Biochemist: The site on the ribonuclease P protein component from Heliobacteriaceae mixes exposed hydrophobic side chains with many lysines and arginines. How does an antibody Fv cover the greasy parts while accommodating so much positive charge?

The target is: MLARHYRLRRNEDFQKVYKRGKSYGGQYVVLYRLQPRLPDIPSCRRFGFSVSSKVGKANVRNRVKRMLREICRRHGLRADDGSDIILIARSKIKGIPFRQVEQDVIKLFKRAKLGPGG

The starting Fv is: VH: QVQLVESGGGVVRPGRSLRLSCAASGFDSDDYNMNWVRQAPGKGLEWVAYINTLVDLKYYRDSVKGRFTISRDDSKNTLYLQMNSLRTEDTAVYYCARGNGNRFSDSDGSSGMDVWGLGTTVTVSS VL: DIVMTQSPLSLSVTPGEPASISCRSSQSLLYGNDDPFLDWYLQKPGHSPQLLIYLVSNRASGVPDRFSGSGSGTEYTLKISRVEAEDVGVYYCMQNTGFTGTFGQGTKLEIK

Predicted structure:
């Protein structure tokens, strides 16, 4: 489970990420990343998740959100660089196995300089 | 092959309304942040409105906020600018412009308008 | 809004010589360690604007390497190492680091 203090929650914070952040498009997921305003202050990353009604009904959307949160727990907590990160599910994500979505997000983390080995 | 074509400009009196259209071809405009930019006669460029179609997030310059509405019709691959309560200072050529992408292989962030239409002229005069 | 101030507003250059255009913002465009959303556009006579430079220093596709961008904080510069006849037009800087994008006033480049 991704702990609550790693969660981006406020609408204002989502809007800042969408407007000022860099975006990276995957096959099933779009990733937005916003650097902290004060980059030299150590702080944890925060993750937001957006799954629209185009993906499905509430049970499907909640399942997709849980999947994306678990992927971030596994691969997204490598540094306390203070980034705000939003993962947006594309409609193509419906019915896609966890492992395929996981690989898509790992590639996005690498492109966004969030992954290991960097 | 990638193209933006604006339409709907014309001559109107102050206080009236116009709706501009921007037809996209050669790409899916839902995959990109889209913009309206205007240029008054003999003047510089002025950003007007922005839409992130992925999350339906919209921003406007202060001088048009409340009067102009940006929107998109996915089925027609078309961007709109509804302009209400027009003023003489809204007189300009209006361009639509493709911003950063939200898809697979190409986005390094939300910077740069890399595809522009030819513009459509709006004249607001008594 | 962030005000972008260009200088000079007009520039006349002999072909083959360099040109430099400055753009100053009313507040720092820095946000974290990322390059600011600072672009340069050229509008040739009778044409729509075209993107030259994005994220301060990245050339857009098809833009010759004689164009370069640099800067940080509140000061940004577009340089043309050797001006050519097709470079005639009006150059604009633009920031998109705030919630509203803003252009500079433009710099008209002409050939002597």
């Amino acid at each position: 489970m991704l702990a609550r203090h790693y969660r981006l929650r406020r609408n204002e914070d989502f809007q800042k990420v969408y407007k000022r952040g860099k975006s990276y498009g995957g096959q099933y997921v779009v990733l937005y990343r916003l650097q902290p305003r004060l980059p030299d202050i150590p702080s944890c990353r925060r993750f937001g998740f957006s799954v629209s009604s185009k993906v499905g009904k509430a049970n499907v959307r909640n399942r997709v959100k849980r999947m994306l949160r678990e992927i971030c727990r596994r691969h997204g907590l490598r540094a306390d660089d203070g980034s705000d990160i939003i993962l947006i599910a594309r409609s193509k994500i419906k019915g896609i196995p966890f492992r395929q979505v996981e690989q898509d997000v790992i590639k996005l983390f690498k492109r966004a300089k969030l992954g290991p080995g960097g | 092959q990638v193209q933006l074509v604006e339409s709907g400009g014309g001559v109107v009196r102050p206080g009236r309304s116009l709706r501009l259209s921007c037809a996209a071809s050669g790409f899916d405009s839902d995959d990109y942040n889209m913009n309206w930019v205007r240029q008054a006669p003999g003047k510089g460029l002025e950003w007007v409105a922005y839409i992130n179609t992925l999350v339906d997030l919209k921003y406007y310059r202060d001088s048009v906020k409340g009067r102009f509405t940006i929107s998109r019709d996915d089925s027609k691959n078309t961007l709109y600018l509804q302009m209400n309560s027009l003023r003489t200072e809204d007189t300009a050529v209006y361009y639509c412009a493709r911003g950063n992408g939200n898809r697979f292989s190409d986005s390094d962030g939300s910077s740069g308008m890399d595809v522009w239409g030819l513009g459509t002229t709006v004249t607001v005069s008594s | 809004d962030i005000v972008m101030t260009q200088s000079p507003l007009s520039l006349s250059v002999t072909p083959g010589e360099p040109a430099s255009i400055s753009c100053r913002s009313s507040q720092s465009l820095l946000y974290g360690n990322d390059d600011p959303f600072l672009d340069w556009y050229l509008q040739k006579p009778g044409h729509s604007p075209q993107l030259l430079i994005y994220l301060v220093s990245n050339r857009a596709s098809g833009v010759p390497d004689r164009f370069s961008g640099s800067g940080s904080g509140t000061e940004y510069t577009l340089k043309i190492s050797r001006v050519e006849a097709e470079d005639v037009g009006v150059y604009y800087c633009m920031q998109n680091t705030g919630f509203t994008g803003t252009f500079g006033q433009g710099t008209k480049l002409e050939i002597k």

Structural biologist: The structures and outcomes here are all computed, so real binding may differ. With each chain numbered sequentially, heavy CDR-H2 covers target Tyr18, Val30 and Ile88, CDR-H3 lies by target Ser23 to Gln27, and light CDR-L1 meets target Arg20 and Lys22. This Fv is our first reference.

Biochemist: How would you classify the effect of light Gly32Tyr on binding?

Structural biologist: Predicted to be about unchanged, so the reference stays. Glycine only grazes the target, whereas tyrosine rests on its Arg20, Leu34, Gln35 and Pro36. Neighbouring light Tyr31 and Asp34 lose some packing, which may cancel the gain.

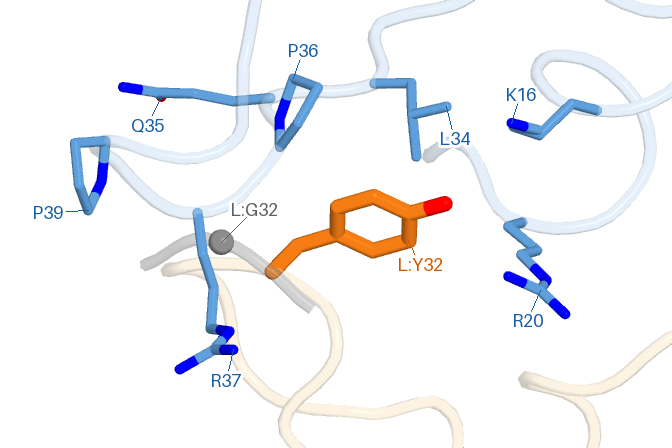
Light Gly32Tyr, old side chain gray and new orange, with target residues including Arg20, Leu34, Gln35 and Pro36 in blue. Only one of the repeated predictions is pictured each time, with dashes for its possible hydrogen bonds; the discussion ignores those that don't recur across predictions.

Biochemist: Would heavy Val55Tyr + light Gly32His help or hurt?

Structural biologist: Hurt badly, in the prediction. Heavy Val55 sits against target Tyr18, where tyrosine might be too bulky, but the mutant cannot be placed reliably and neither replacement can be blamed alone.

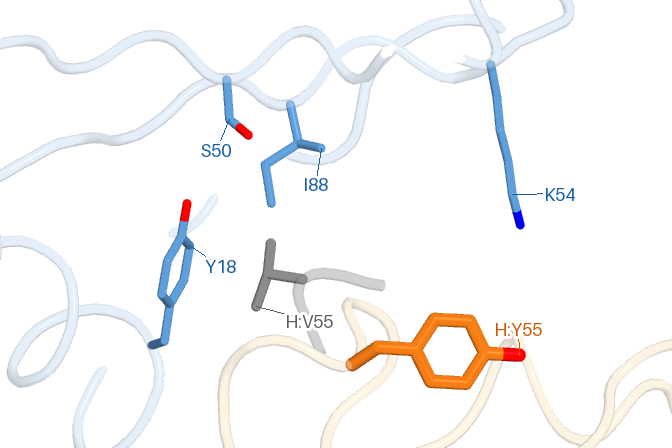
Heavy Val55Tyr laid onto the earlier pose, near target Tyr18, Ser50, Lys54 and Ile88.

Biochemist: Up, down or flat after heavy Ser105Gly?

Structural biologist: Predicted binding goes up, and this becomes the reference. Either residue merely brushes target Gly25 and Arg111. However, heavy Asp108 gains a salt bridge to target Arg111, and heavy Asn102 a hydrogen bond to target Ser23. Glycine's backbone freedom may let CDR-H3 settle better.

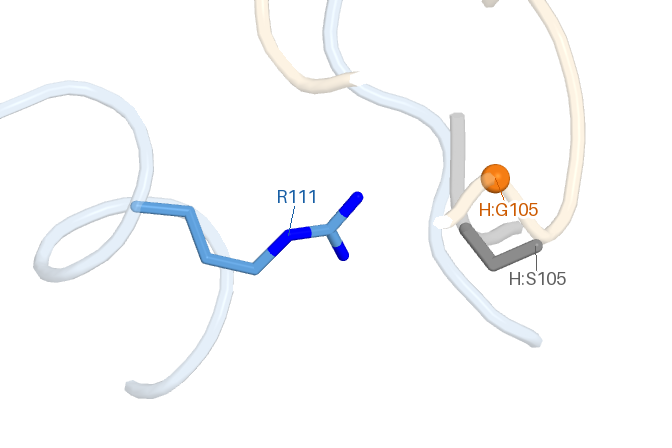
Heavy Ser105Gly beside target Arg111.

Biochemist: How does heavy Thr53Ser compare with the reference?

Structural biologist: It probably matches it, and is not kept. Neither residue makes lasting contact from this CDR-H2 position, so the methyl group seems dispensable.

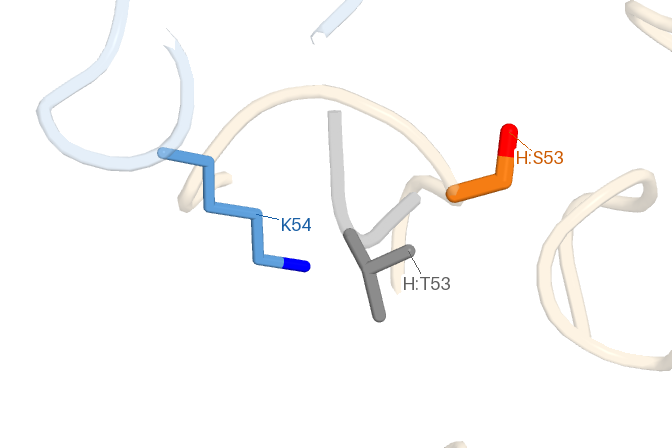
Heavy Thr53Ser with target Lys54.

Biochemist: Is heavy Leu57Gln + light Phe99Tyr better, worse or the same?

Structural biologist: About the same, as modelled, so neither is retained. Heavy 57 exchanges packing against target Tyr18 for a hydrogen bond to target Gln15. Light 99 exchanges packing against target Lys19 for a backbone hydrogen bond with it. Polar contacts may roughly repay the lost packing.

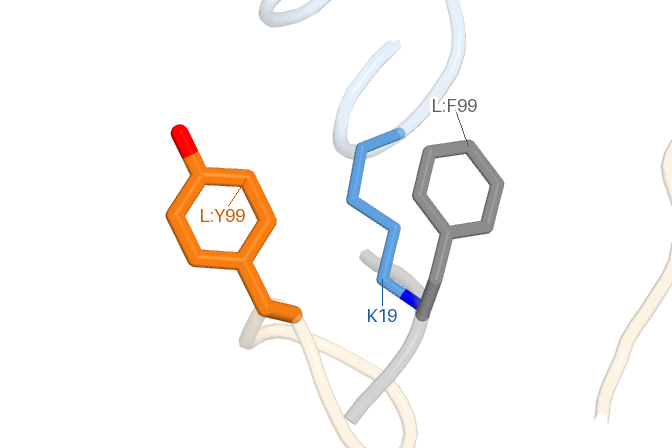
Light Phe99Tyr by target Lys19, with the old binder laid onto the new pose.

Biochemist: Is binding increased, decreased or unchanged by heavy Ser110Arg?

Structural biologist: Essentially unchanged in the prediction, so serine stays. Neither side chain engages the target steadily. Elsewhere, light Gly32 and Phe99 gain contacts while light Phe37 leaves target Lys22, with no evident net benefit.

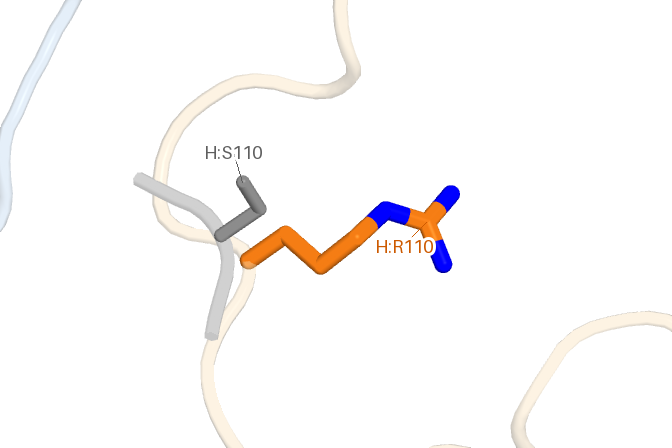
Heavy Ser110Arg, with no target residue near enough to draw.

Biochemist: Would light Leu30Gln help or hurt the interaction?

Structural biologist: Neither, really, by the computation, and the reference stands. This CDR-L1 leucine only skims target Arg37, and glutamine finds no steady partner. Light Leu55 also slips off target Lys22, apparently at little cost.

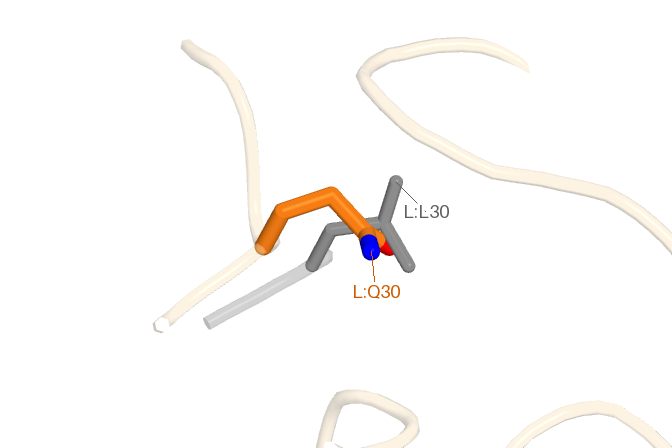
Light Leu30Gln, with no target residue within drawing range.

Biochemist: Does binding go up, down or stay flat with heavy Val55Ile?

Structural biologist: Flat is the expectation, so valine remains. Both branched side chains lie against target Tyr18 and Ile88. The extra carbon seems tolerated but reaches nothing new.

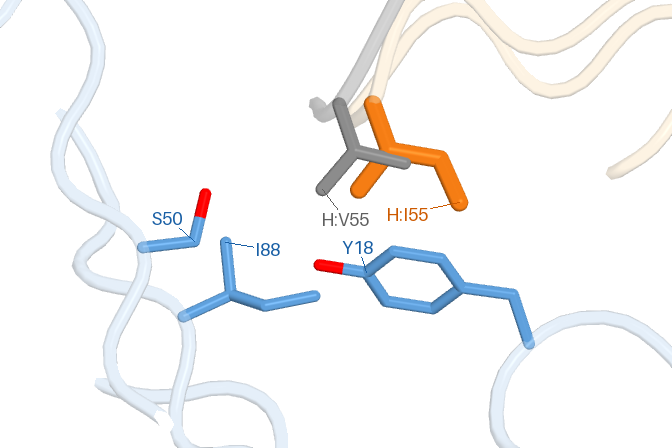
Heavy Val55Ile with target Tyr18, Ser50 and Ile88.

Biochemist: Evaluate heavy Asn102Val against the reference.

Structural biologist: It probably outperforms the reference, and takes its place. Asparagine hydrogen-bonds to target Ser23 and Tyr32. Valine instead presses against target Val30 and makes a backbone hydrogen bond to target Arg90. A small nonpolar group plausibly suits this strand surface, and costs less to strip of water than an amide. The gain comes despite light Phe37 and Leu55 losing contact with target Lys22.

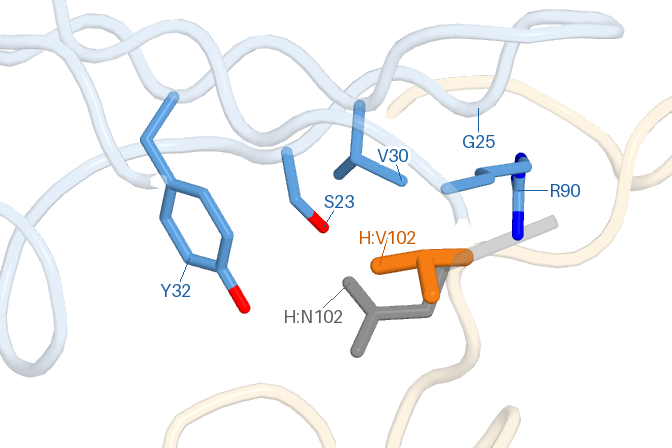
Heavy Asn102Val among target Ser23, Gly25, Val30, Tyr32 and Arg90.

Biochemist: Is the heavy Ser111Tyr mutant better, worse or the same?

Structural biologist: Worse, as predicted, so the reference holds. Serine has no stable contact, while tyrosine reaches target Lys22. Other CDR-H3 contacts appear too, but the heavy chain loses Tyr59's packing on target Lys19, Val102's bond to target Arg90 and Asp108's salt bridge to target Arg111. Those losses may outweigh the gains.

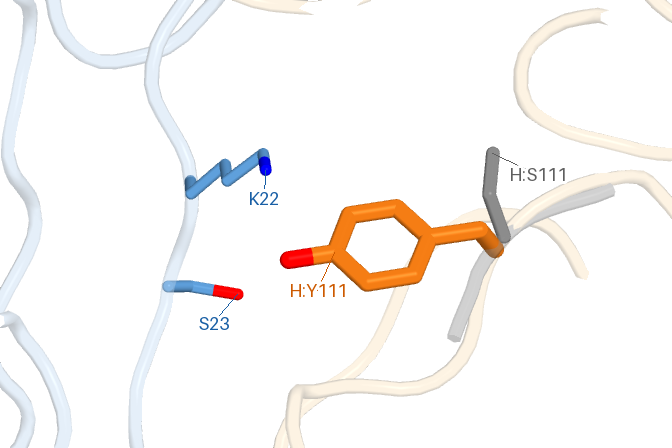
Heavy Ser111Tyr by target Lys22 and Ser23.

Biochemist: Classify the effect of heavy Asn52Leu + heavy Ser111Tyr.

Structural biologist: Predicted binding is increased, and both enter the reference. Heavy 52 gives up a hydrogen bond to target Tyr32 and packs against target Tyr18. Heavy Tyr111 lies along target Lys22 and now hydrogen-bonds to the backbone of target Ser23, while heavy Asp108 leaves target Tyr24. Since the tyrosine alone is unfavorable, leucine evidently helps in its presence, perhaps by extending the hydrophobic contact. Whether leucine would help by itself is unknown.

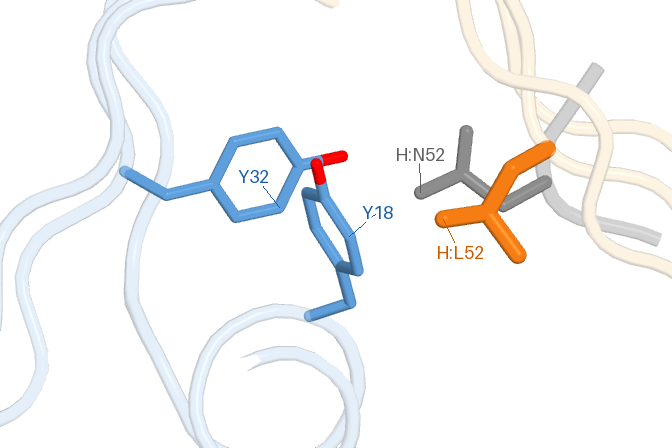
Heavy Asn52Leu with target Tyr18 and Tyr32.

Biochemist: Would heavy Arg103Asp help or hurt?

Structural biologist: It is expected to hurt, so arginine stays. Arginine hardly meets target Gly25 and Arg90, whereas aspartate forms a salt bridge to target Arg111 and pairs its backbone with target Ser23 and Gly25. Yet target Arg90 loses both its salt bridge with heavy Asp31 and its bond with heavy Val102, and heavy Tyr59 leaves target Lys19. The new attraction may pull the binder out of a better arrangement.

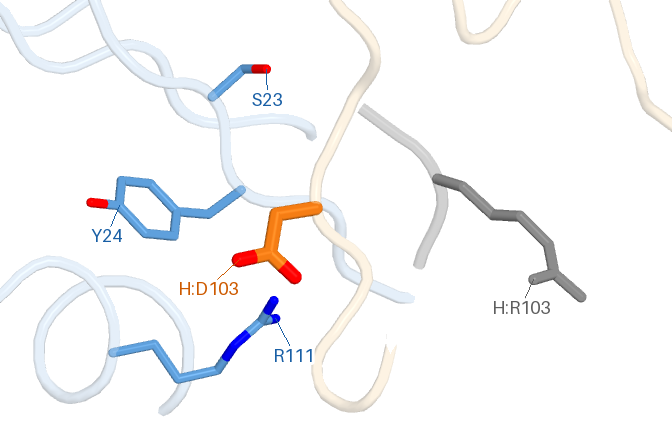
Heavy Arg103Asp near target Ser23, Tyr24 and Arg111, with the old binder laid onto the new pose.

Biochemist: Up, down or flat after heavy Asp30Glu + heavy Arg103Asp?

Structural biologist: Far down in predicted binding, and neither is kept. Heavy Asp103 makes the same new contacts, and the same links to target Arg90 and Lys19 disappear. Heavy 30, in CDR-H1, has no steady partner as either acid, so the contacts don't explain the larger drop.

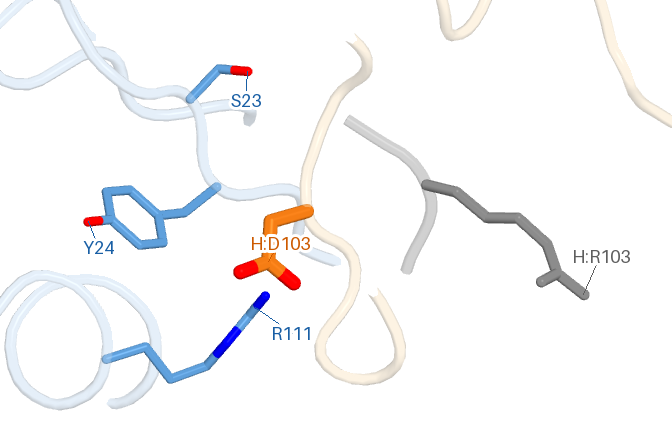
Heavy Arg103Asp in the double mutant, near target Ser23, Tyr24 and Arg111, with the old binder laid onto the new pose.

Biochemist: How does heavy Leu54Lys fare against the reference?

Structural biologist: It probably underperforms by a wide margin, so leucine stays. Leucine covers target Val30 and Ile88, which lysine scarcely contacts. Heavy Tyr50 picks up target Lys19 as heavy Tyr59 releases it, heavy Val55 loses target Ile88, and the salt bridge to target Arg90 breaks. A positive charge is likely costly on a nonpolar patch in basic surroundings.

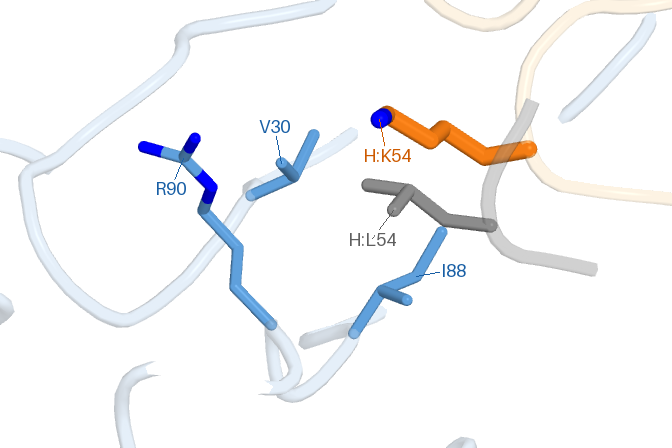
Heavy Leu54Lys with target Val30, Ile88 and Arg90.

Biochemist: Is light Asn58Lys better, worse or the same?

Structural biologist: Much the same in the model, and it is not adopted. Neither residue holds onto the target from this CDR-L2 position, so the charge is presumably too remote to matter.

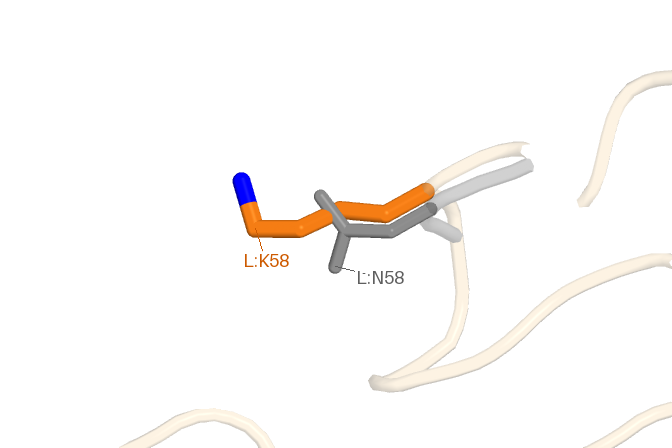
Light Asn58Lys, with no target residue close enough to show.

Biochemist: Which design comes out best overall?

Structural biologist: The one with heavy Asn52Leu + Asn102Val + Ser105Gly + Ser111Tyr and the original light chain. It is predicted to bind far better than the start, with a confidently modelled interface.

Its sequence is: VH: QVQLVESGGGVVRPGRSLRLSCAASGFDSDDYNMNWVRQAPGKGLEWVAYILTLVDLKYYRDSVKGRFTISRDDSKNTLYLQMNSLRTEDTAVYYCARGNGVRFGDSDGSYGMDVWGLGTTVTVSS VL: DIVMTQSPLSLSVTPGEPASISCRSSQSLLYGNDDPFLDWYLQKPGHSPQLLIYLVSNRASGVPDRFSGSGSGTEYTLKISRVEAEDVGVYYCMQNTGFTGTFGQGTKLEIK

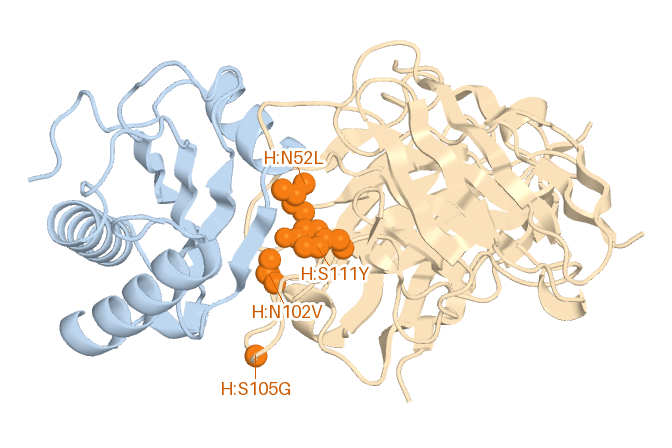
The whole final complex, target pale blue and binder pale orange, with side chains that differ from the start as orange spheres.

Biochemist: What does this target want from a binder?

Structural biologist: The predictions favor an aliphatic centre, with heavy Leu52, Leu54, Val55, Leu57 and Val102 covering target Tyr18, Val30 and Ile88. Around it, heavy Asp31 and framework Asp74 pair with target Arg90 and Lys54. Aromatic rings lie against the long basic side chains: heavy Tyr59 and light Phe99 on target Lys19, and light Tyr31 and Phe37 on target Arg20. In CDR-H3, glycine is favored at heavy 105, while heavy Tyr111, on target Lys22, is supported only alongside heavy Leu52.

They argue against lysine at heavy 54, aspartate at heavy 103 and, less certainly, a large ring at heavy 55. Replacements at the rim offer little. Above all, they disfavor new contacts that come at the expense of the existing hold on target Arg90 and Lys19.